# Designing a minibinder against a Pseudomonas type III secretion protein

The target is a type III secretion protein from Pseudomonas.

Target sequence: MSPALAQQWLQWWARPWQWADPSWSEVITEQRLSDAQFAWLSEVYPDRLAVAFGVQVCSPTPPDPMLVSLLQADEHRESLLAVVEHLCTARATRLLPDENLRPWCRSVAKALRPGSWLPDEPVDPLQLLAQWRGEAQWQRLKLLWPRAVAATVTASPCAEPKRLDMLWRAALQRVLEEPDVHSSHAQL

Starting binder: MSEREEKILKRMEEKIKEYRKKLRKNLKENYDLSEEEIEKIVKEYVRLYRRVLRRKAEEELEEEEE

None of these binders has been made or tested; all structures and binding effects are computed predictions.

## Round 1: V52->R

The binder's V52, on helix 2, rests against the target's D47. With arginine here, the binder is predicted to bind less strongly than the parent, our starting design. The variant cannot be placed reliably on the target. A salt bridge to D47 might seem possible, but the spot may lack room for a long, charged side chain.

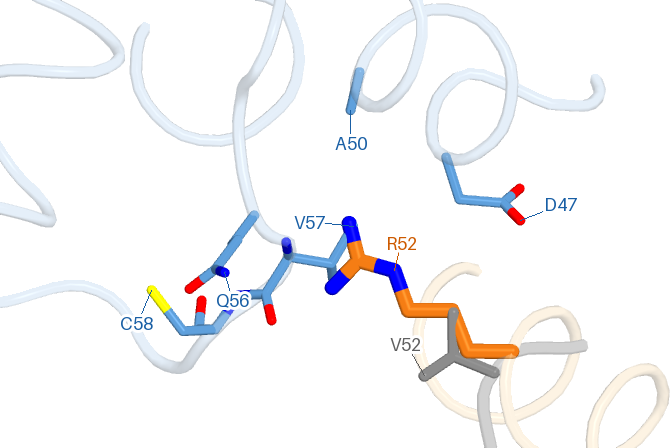
V52->R overlaid on the parent's pose near target D47, A50 and V57, with the old side chain gray, the new one orange and target residues blue. Only one of the repeated predictions is pictured each time, with dashes for its possible hydrogen bonds; only those that persist from model to model count as bonds in the text.

## Round 2: L23->K

L23, on binder helix 1, lies against the target's P60. The computed result for lysine is weaker binding, with no dependable binding position. Proline offers a nonpolar ring, which probably suits leucine better than a charged group that prefers water.

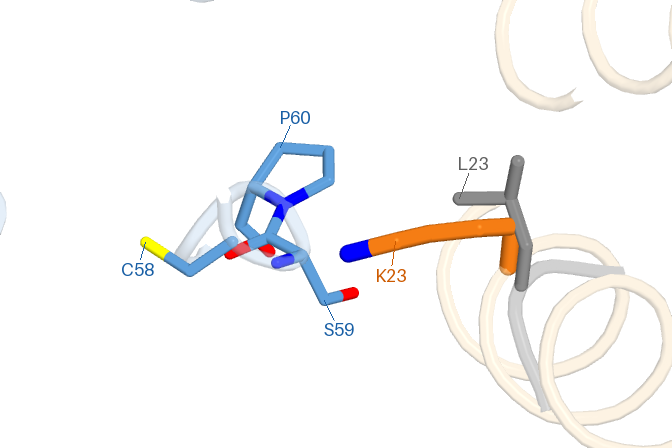
L23->K overlaid on the parent's pose beside target C58, S59 and P60.

## Round 3: Y45->I

The binder's Y45, on helix 2, touches target L10 and P60 and hydrogen-bonds to the L10 backbone. Isoleucine produces weaker predicted binding and an uncertain complex. It lacks both the ring and the hydroxyl, so it probably cannot span these two parts of the target.

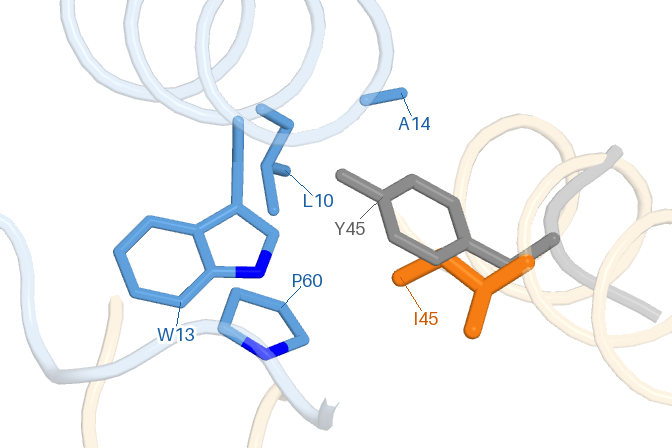
Y45->I overlaid on the parent's pose among target L10, W13, A14 and P60.

## Round 4: L23->H/E37->W/V52->K

Binder L23 and V52 contact target P60 and D47 respectively, while E37, on helix 2, only grazes target P3 and Q7. The likely effect of this trio is that binding gets weaker. No reliable arrangement emerges. Polar replacements at 23 and 52 echo the earlier rounds, but no single substitution can be blamed.

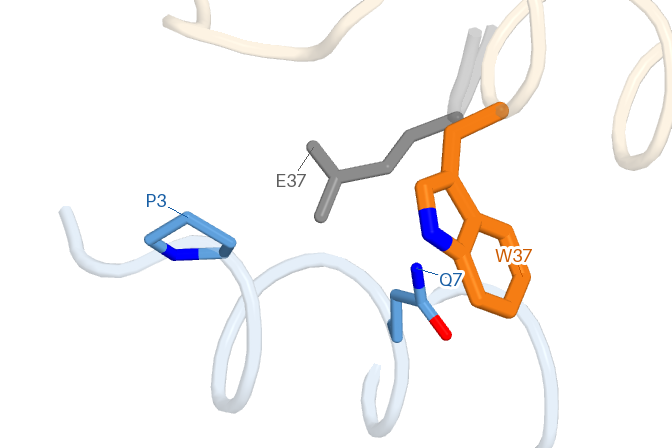
E37->W overlaid on the parent's pose near target P3 and Q7.

## Round 5: L23->S

Serine replaces the binder leucine that covers target P60. Predicted binding trails the parent's, and the binder's placement is uncertain. Since both small serine and long lysine fare poorly, the position seems to need nonpolar surface.

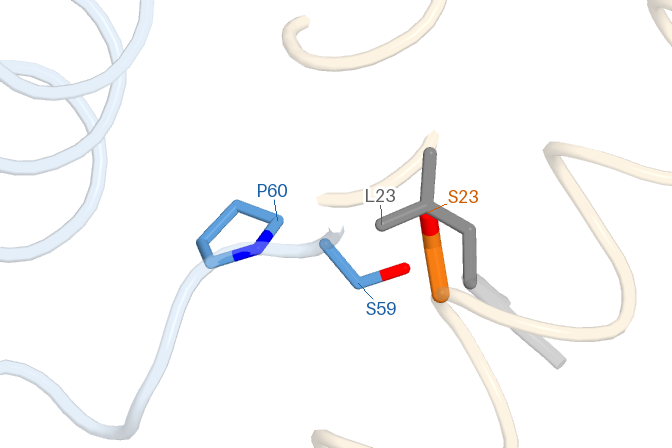
L23->S beside target S59 and P60.

## Round 6: L27->F/L33->I/I41->L

Binder L27 (helix 1) and I41 (helix 2) both touch target L10, and L33, in the connecting loop, touches target P3 and A6. The new sequence is expected to bind more loosely. It has no trustworthy modelled position. All three residues stay hydrophobic, suggesting that shape matters somewhere in this cluster.

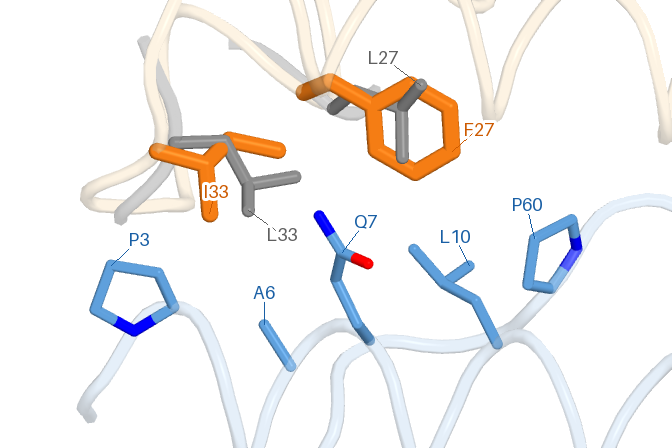
L33->I and L27->F overlaid on the parent's pose near target P3, A6, Q7, L10 and P60.

## Round 7: Y31->F

Y31, in the binder's loop, sits against target A6, W9, L10 and P63 and hydrogen-bonds to the backbone of T61. With phenylalanine instead, the binder is predicted to bind far more strongly.

The hydrogen bond goes, but the ring keeps its other neighbors and adds target P62. These surroundings are largely nonpolar, so burying the hydroxyl may have cost more than its bond repaid. This variant becomes the parent.

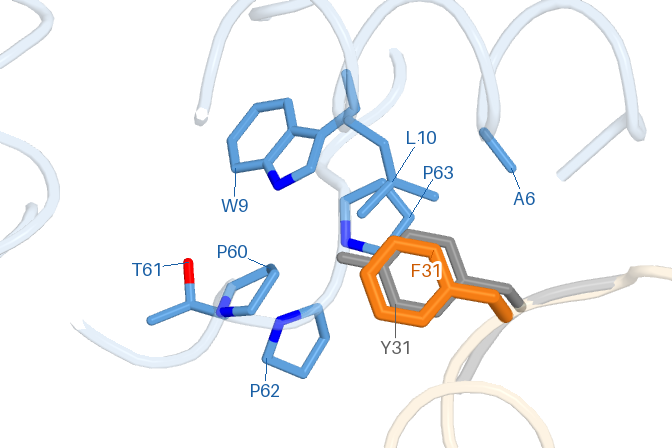
Y31->F among target A6, W9, L10, T61, P62 and P63.

## Round 8: Y45->M/Y49->R/R51->W

All three sit on binder helix 2. Y45 hydrogen-bonds to the target's L10 backbone and touches L10, A14 and P60. Y49 contacts target D47 and V57, and R51 lies against target Y45 and R48 while forming a salt bridge with D47.

The calculation gives much weaker binding, with no credible placement. Removing both tyrosine rings and the arginine's charge together probably strips this helix of too much support.

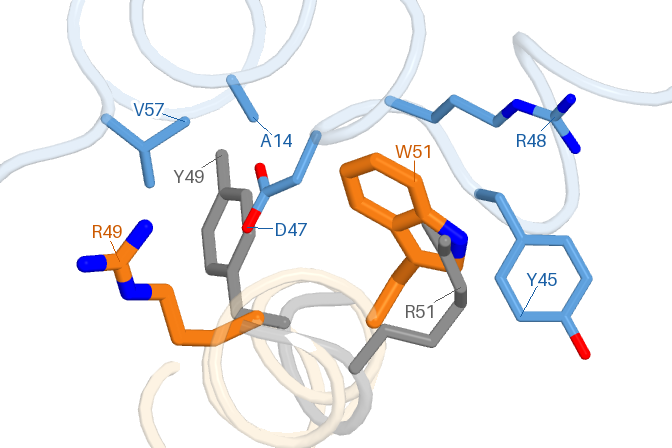
R51->W and Y49->R near target A14, Y45, D47, R48 and V57.

## Round 9: L27->M/L33->A/L48->W

Binder L27 touches target L10, L33 touches P3 and A6, and L48, on helix 2, touches R15 and P46. These substitutions produce far weaker predicted binding.

The binder shifts. Its M27 now meets target A6, A33 keeps only P3, and W48 reaches W13, A14 and P60 and hydrogen-bonds to the C58 backbone. Meanwhile, binder N26 loses its hydrogen bonds to target S59 and P60, and N30 leaves P62. The bulky tryptophan may win its contacts by displacing helix 1, though it is not tested alone.

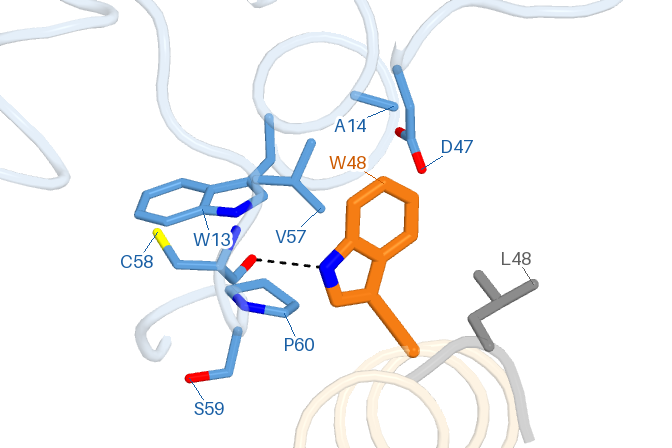
L48->W near target W13, A14, C58 and P60, with the parent overlaid on the new pose.

## Round 10: F31->K/R47->N/R51->W

Binder F31 fills the nonpolar patch around target W9, L10 and P63. On helix 2, R47 pairs with target E43 but sits near the like-charged R15, and R51 pairs with target D47. Binding is likely to get much weaker, and the model finds no convincing complex. A charge in the nonpolar patch and the removal of the salt bridges are both plausible causes.

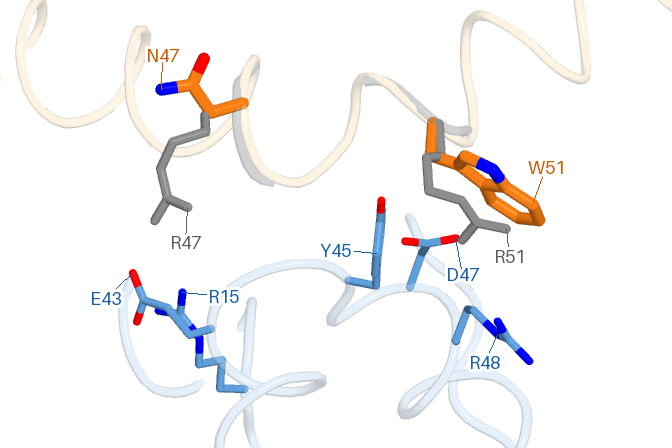
R51->W and R47->N overlaid on the parent's pose near target R15, E43, Y45, D47 and R48.

## Round 11: E37->W

In this parent, binder E37 hydrogen-bonds to target Q7. The tryptophan variant falls behind the parent in predicted binding. Its ring leans on Q7 without that bond; binder F31 gains target T61, while binder Y45 stops nestling against L10. Extra bulk seems a poor trade for a polar contact here.

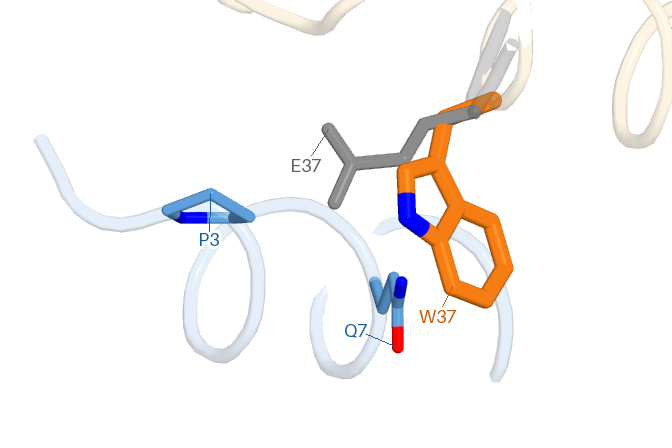
E37->W beside target P3 and Q7.

## Round 12: Y19->F/I41->T/K56->L

Binder Y19 (helix 1) and K56 (helix 2) have no consistent target contact, while I41 touches target L10. This sequence is predicted to bind more tightly.

F19 now lies against target V57 and C58, L56 meets V51, and T41 keeps L10. Binder L23, F31 and Y45 gain target S59, P60 and W13 respectively, although F31 leaves A6 and L33 leaves both P3 and A6. The added hydrophobic contacts plausibly explain the gain, but the credit cannot be divided. All three substitutions pass into the new parent.

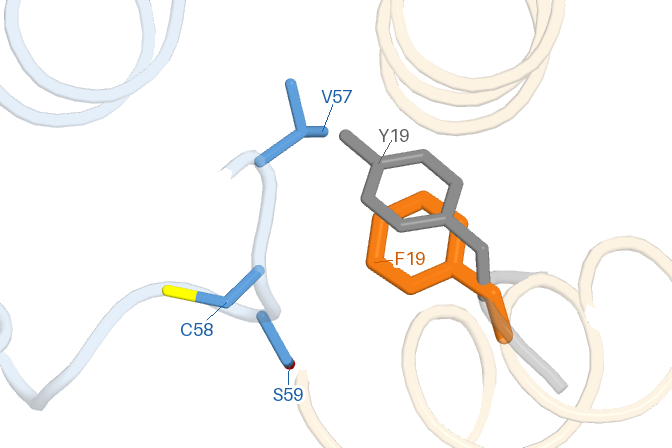
Y19->F beside target V57, C58 and S59, with the parent overlaid on the new pose.

## Round 13: R55->Y

R55, on binder helix 2, rests against target D47 and R48 and forms a salt bridge with D47. With tyrosine here, the binder is expected to bind far less strongly.

Y55 finds no lasting partner. Binder F19 loses target V57 and C58, and L23 loses S59, while the binder's loop gains contacts at target P3 and A6. Without the salt bridge, the binder may rock toward its loop end.

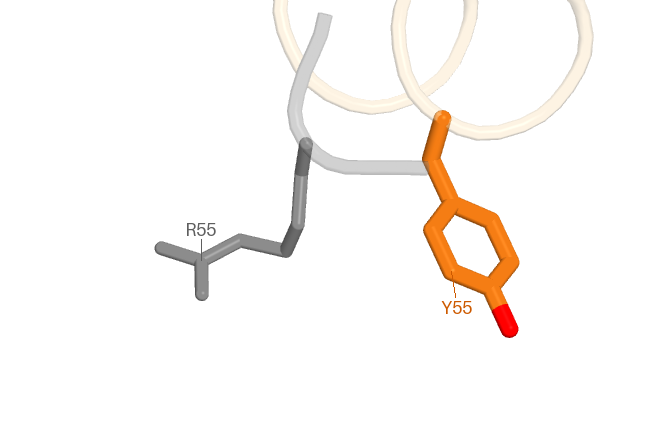
R55->Y with the parent overlaid on the new pose and no target residue near enough to draw.

## Round 14: I16->V/E44->D/R55->Y

Binder I16, on helix 1, has no regular target contact; E44, on helix 2, pairs with target R15, and R55 pairs with D47. The computed outcome is much weaker binding.

V16 stays clear of the target and D44 preserves its salt bridge. Y55 again disengages, and binder F19 and L23 lose the same contacts as before. R55->Y is the likely cause, since it does this alone.

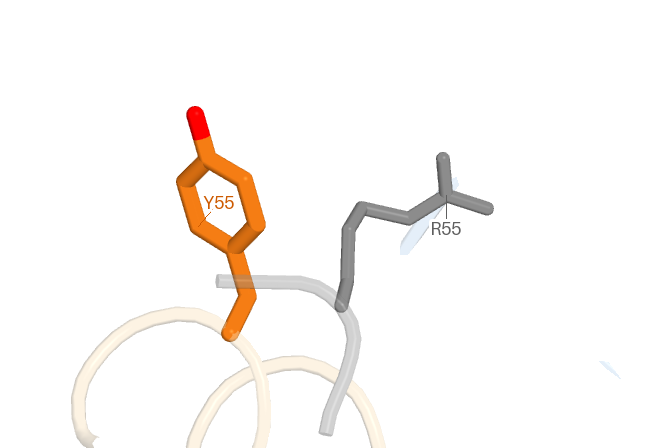
R55->Y in the triple variant, with the parent overlaid on the new pose and no target residue near enough to draw.

## Round 15: L23->V

Binder L23 now touches both target S59 and P60. Valine leaves predicted binding about unchanged, and the parent stays. V23 keeps only S59, which binder K22 also reaches, while binder Y45 loses its side-chain contact with L10. Alongside the earlier lysine and serine results, this suggests that nonpolar character matters more than length, though the parent has changed since then.

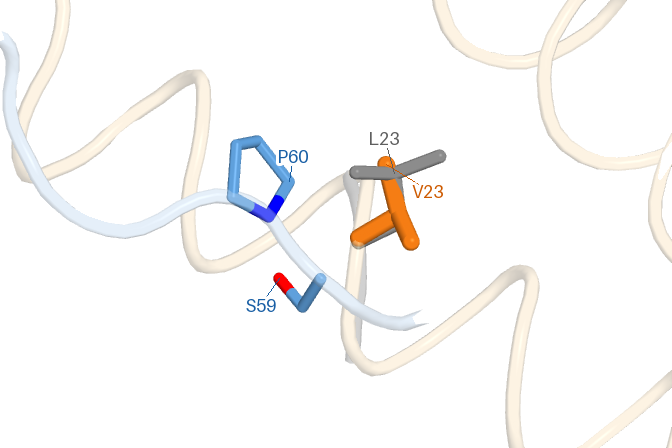
L23->V beside target S59 and P60.

## Round 16: N26->D/R55->Y/A57->G

Binder N26, on helix 1, hydrogen-bonds to target S59 and the P60 backbone. R55 pairs with target D47, and A57, on helix 2, has no stable contact. Binding is likely to get neither stronger nor weaker, so the parent is retained.

D26 keeps only the S59 bond, and binder K22 gains S59. This time Y55 settles against target R48 and V51, and binder F19 holds its contacts. The salt bridge thus seems dispensable if position 55 stays engaged another way. The contacts do not reveal how the accompanying substitutions allow that.

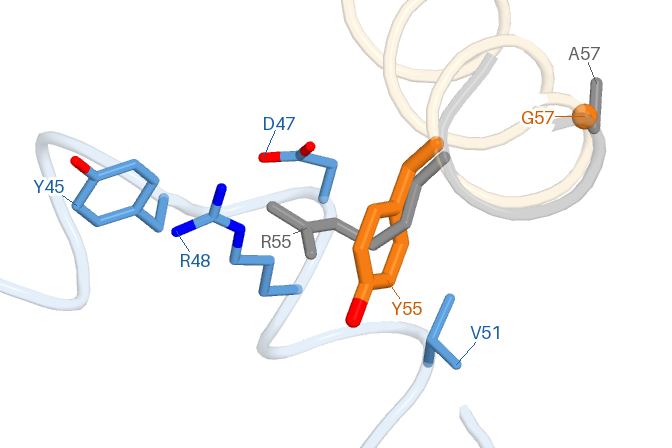
R55->Y and A57->G near target Y45, D47, R48 and V51.

## Round 17: E3->P

Binder E3, at the start of helix 1, makes no sustained target contact. The proline variant resembles the parent in predicted binding and is not carried forward. It too stays away from the target, and proline is often tolerated in a helix's first turn.

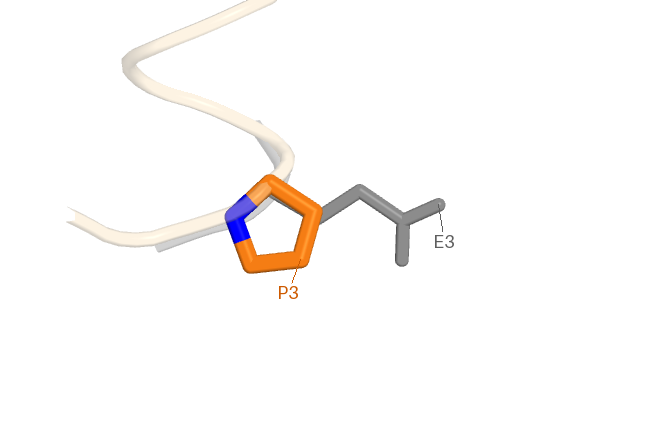
E3->P with no target residue near enough to draw.

## Round 18: R55->K

Lysine replaces the binder arginine that contacts target D47 and R48. This sequence is predicted to bind more loosely.

Despite its charge, K55 holds no steady contact. Binder F19 trades target V57 for S59, and L27 and Y45 ease off L10, although F31 gains A6 and T61. Arginine's longer reach and broad, flat tip may keep this end engaged where lysine cannot.

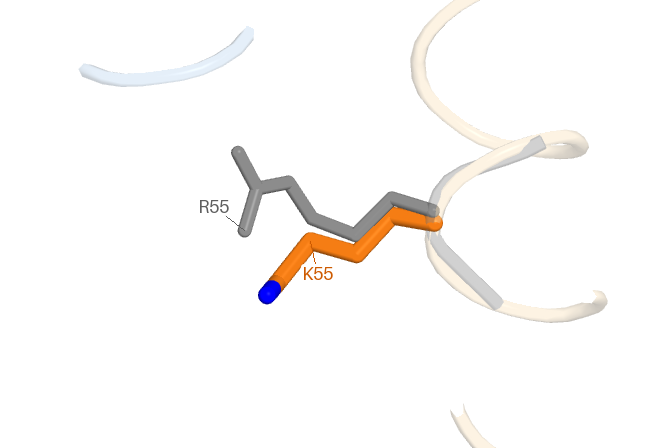
R55->K with the parent overlaid on the new pose and no target residue near enough to draw.

## The final design

The best design comes from round 12 and carries Y19->F/Y31->F/I41->T/K56->L. It is predicted to bind far more strongly than the starting binder, with a confidently modelled interface.

Final binder: MSEREEKILKRMEEKIKEFRKKLRKNLKENFDLSEEEIEKTVKEYVRLYRRVLRRLAEEELEEEEE

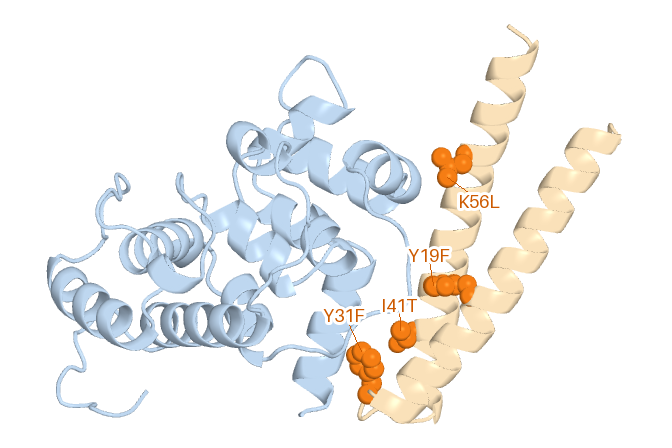
The final complex, with the target pale blue, the binder pale orange and side chains that differ from the start as orange spheres.

## What this target wants

The predictions favor nonpolar cover over the target's W9, L10 and proline-rich loop. Phenylalanine at binder position 31 is the clearest single gain. Position 23 suits leucine or valine, and position 45 favors tyrosine, which bonds to the target's L10 backbone. Binder L27 and T41 also cover L10, while F19, L48, Y49 and L56 extend the contact over target P46, V51, V57 and C58. F19, T41 and L56 are supported only as a set.

The favored design adds polar anchors: binder N26 at target S59 and P60, E44 at R15, and R51 and R55 at D47. Arginine is the safest choice at 55, where lysine falls short and tyrosine depends on context.

The predictions argue against polar side chains at binder position 23, long positive ones at 52, isoleucine at 45 and tryptophan at 37. Tryptophan at 48 or 51 and lysine at 31 also look risky, though they appear only in combinations.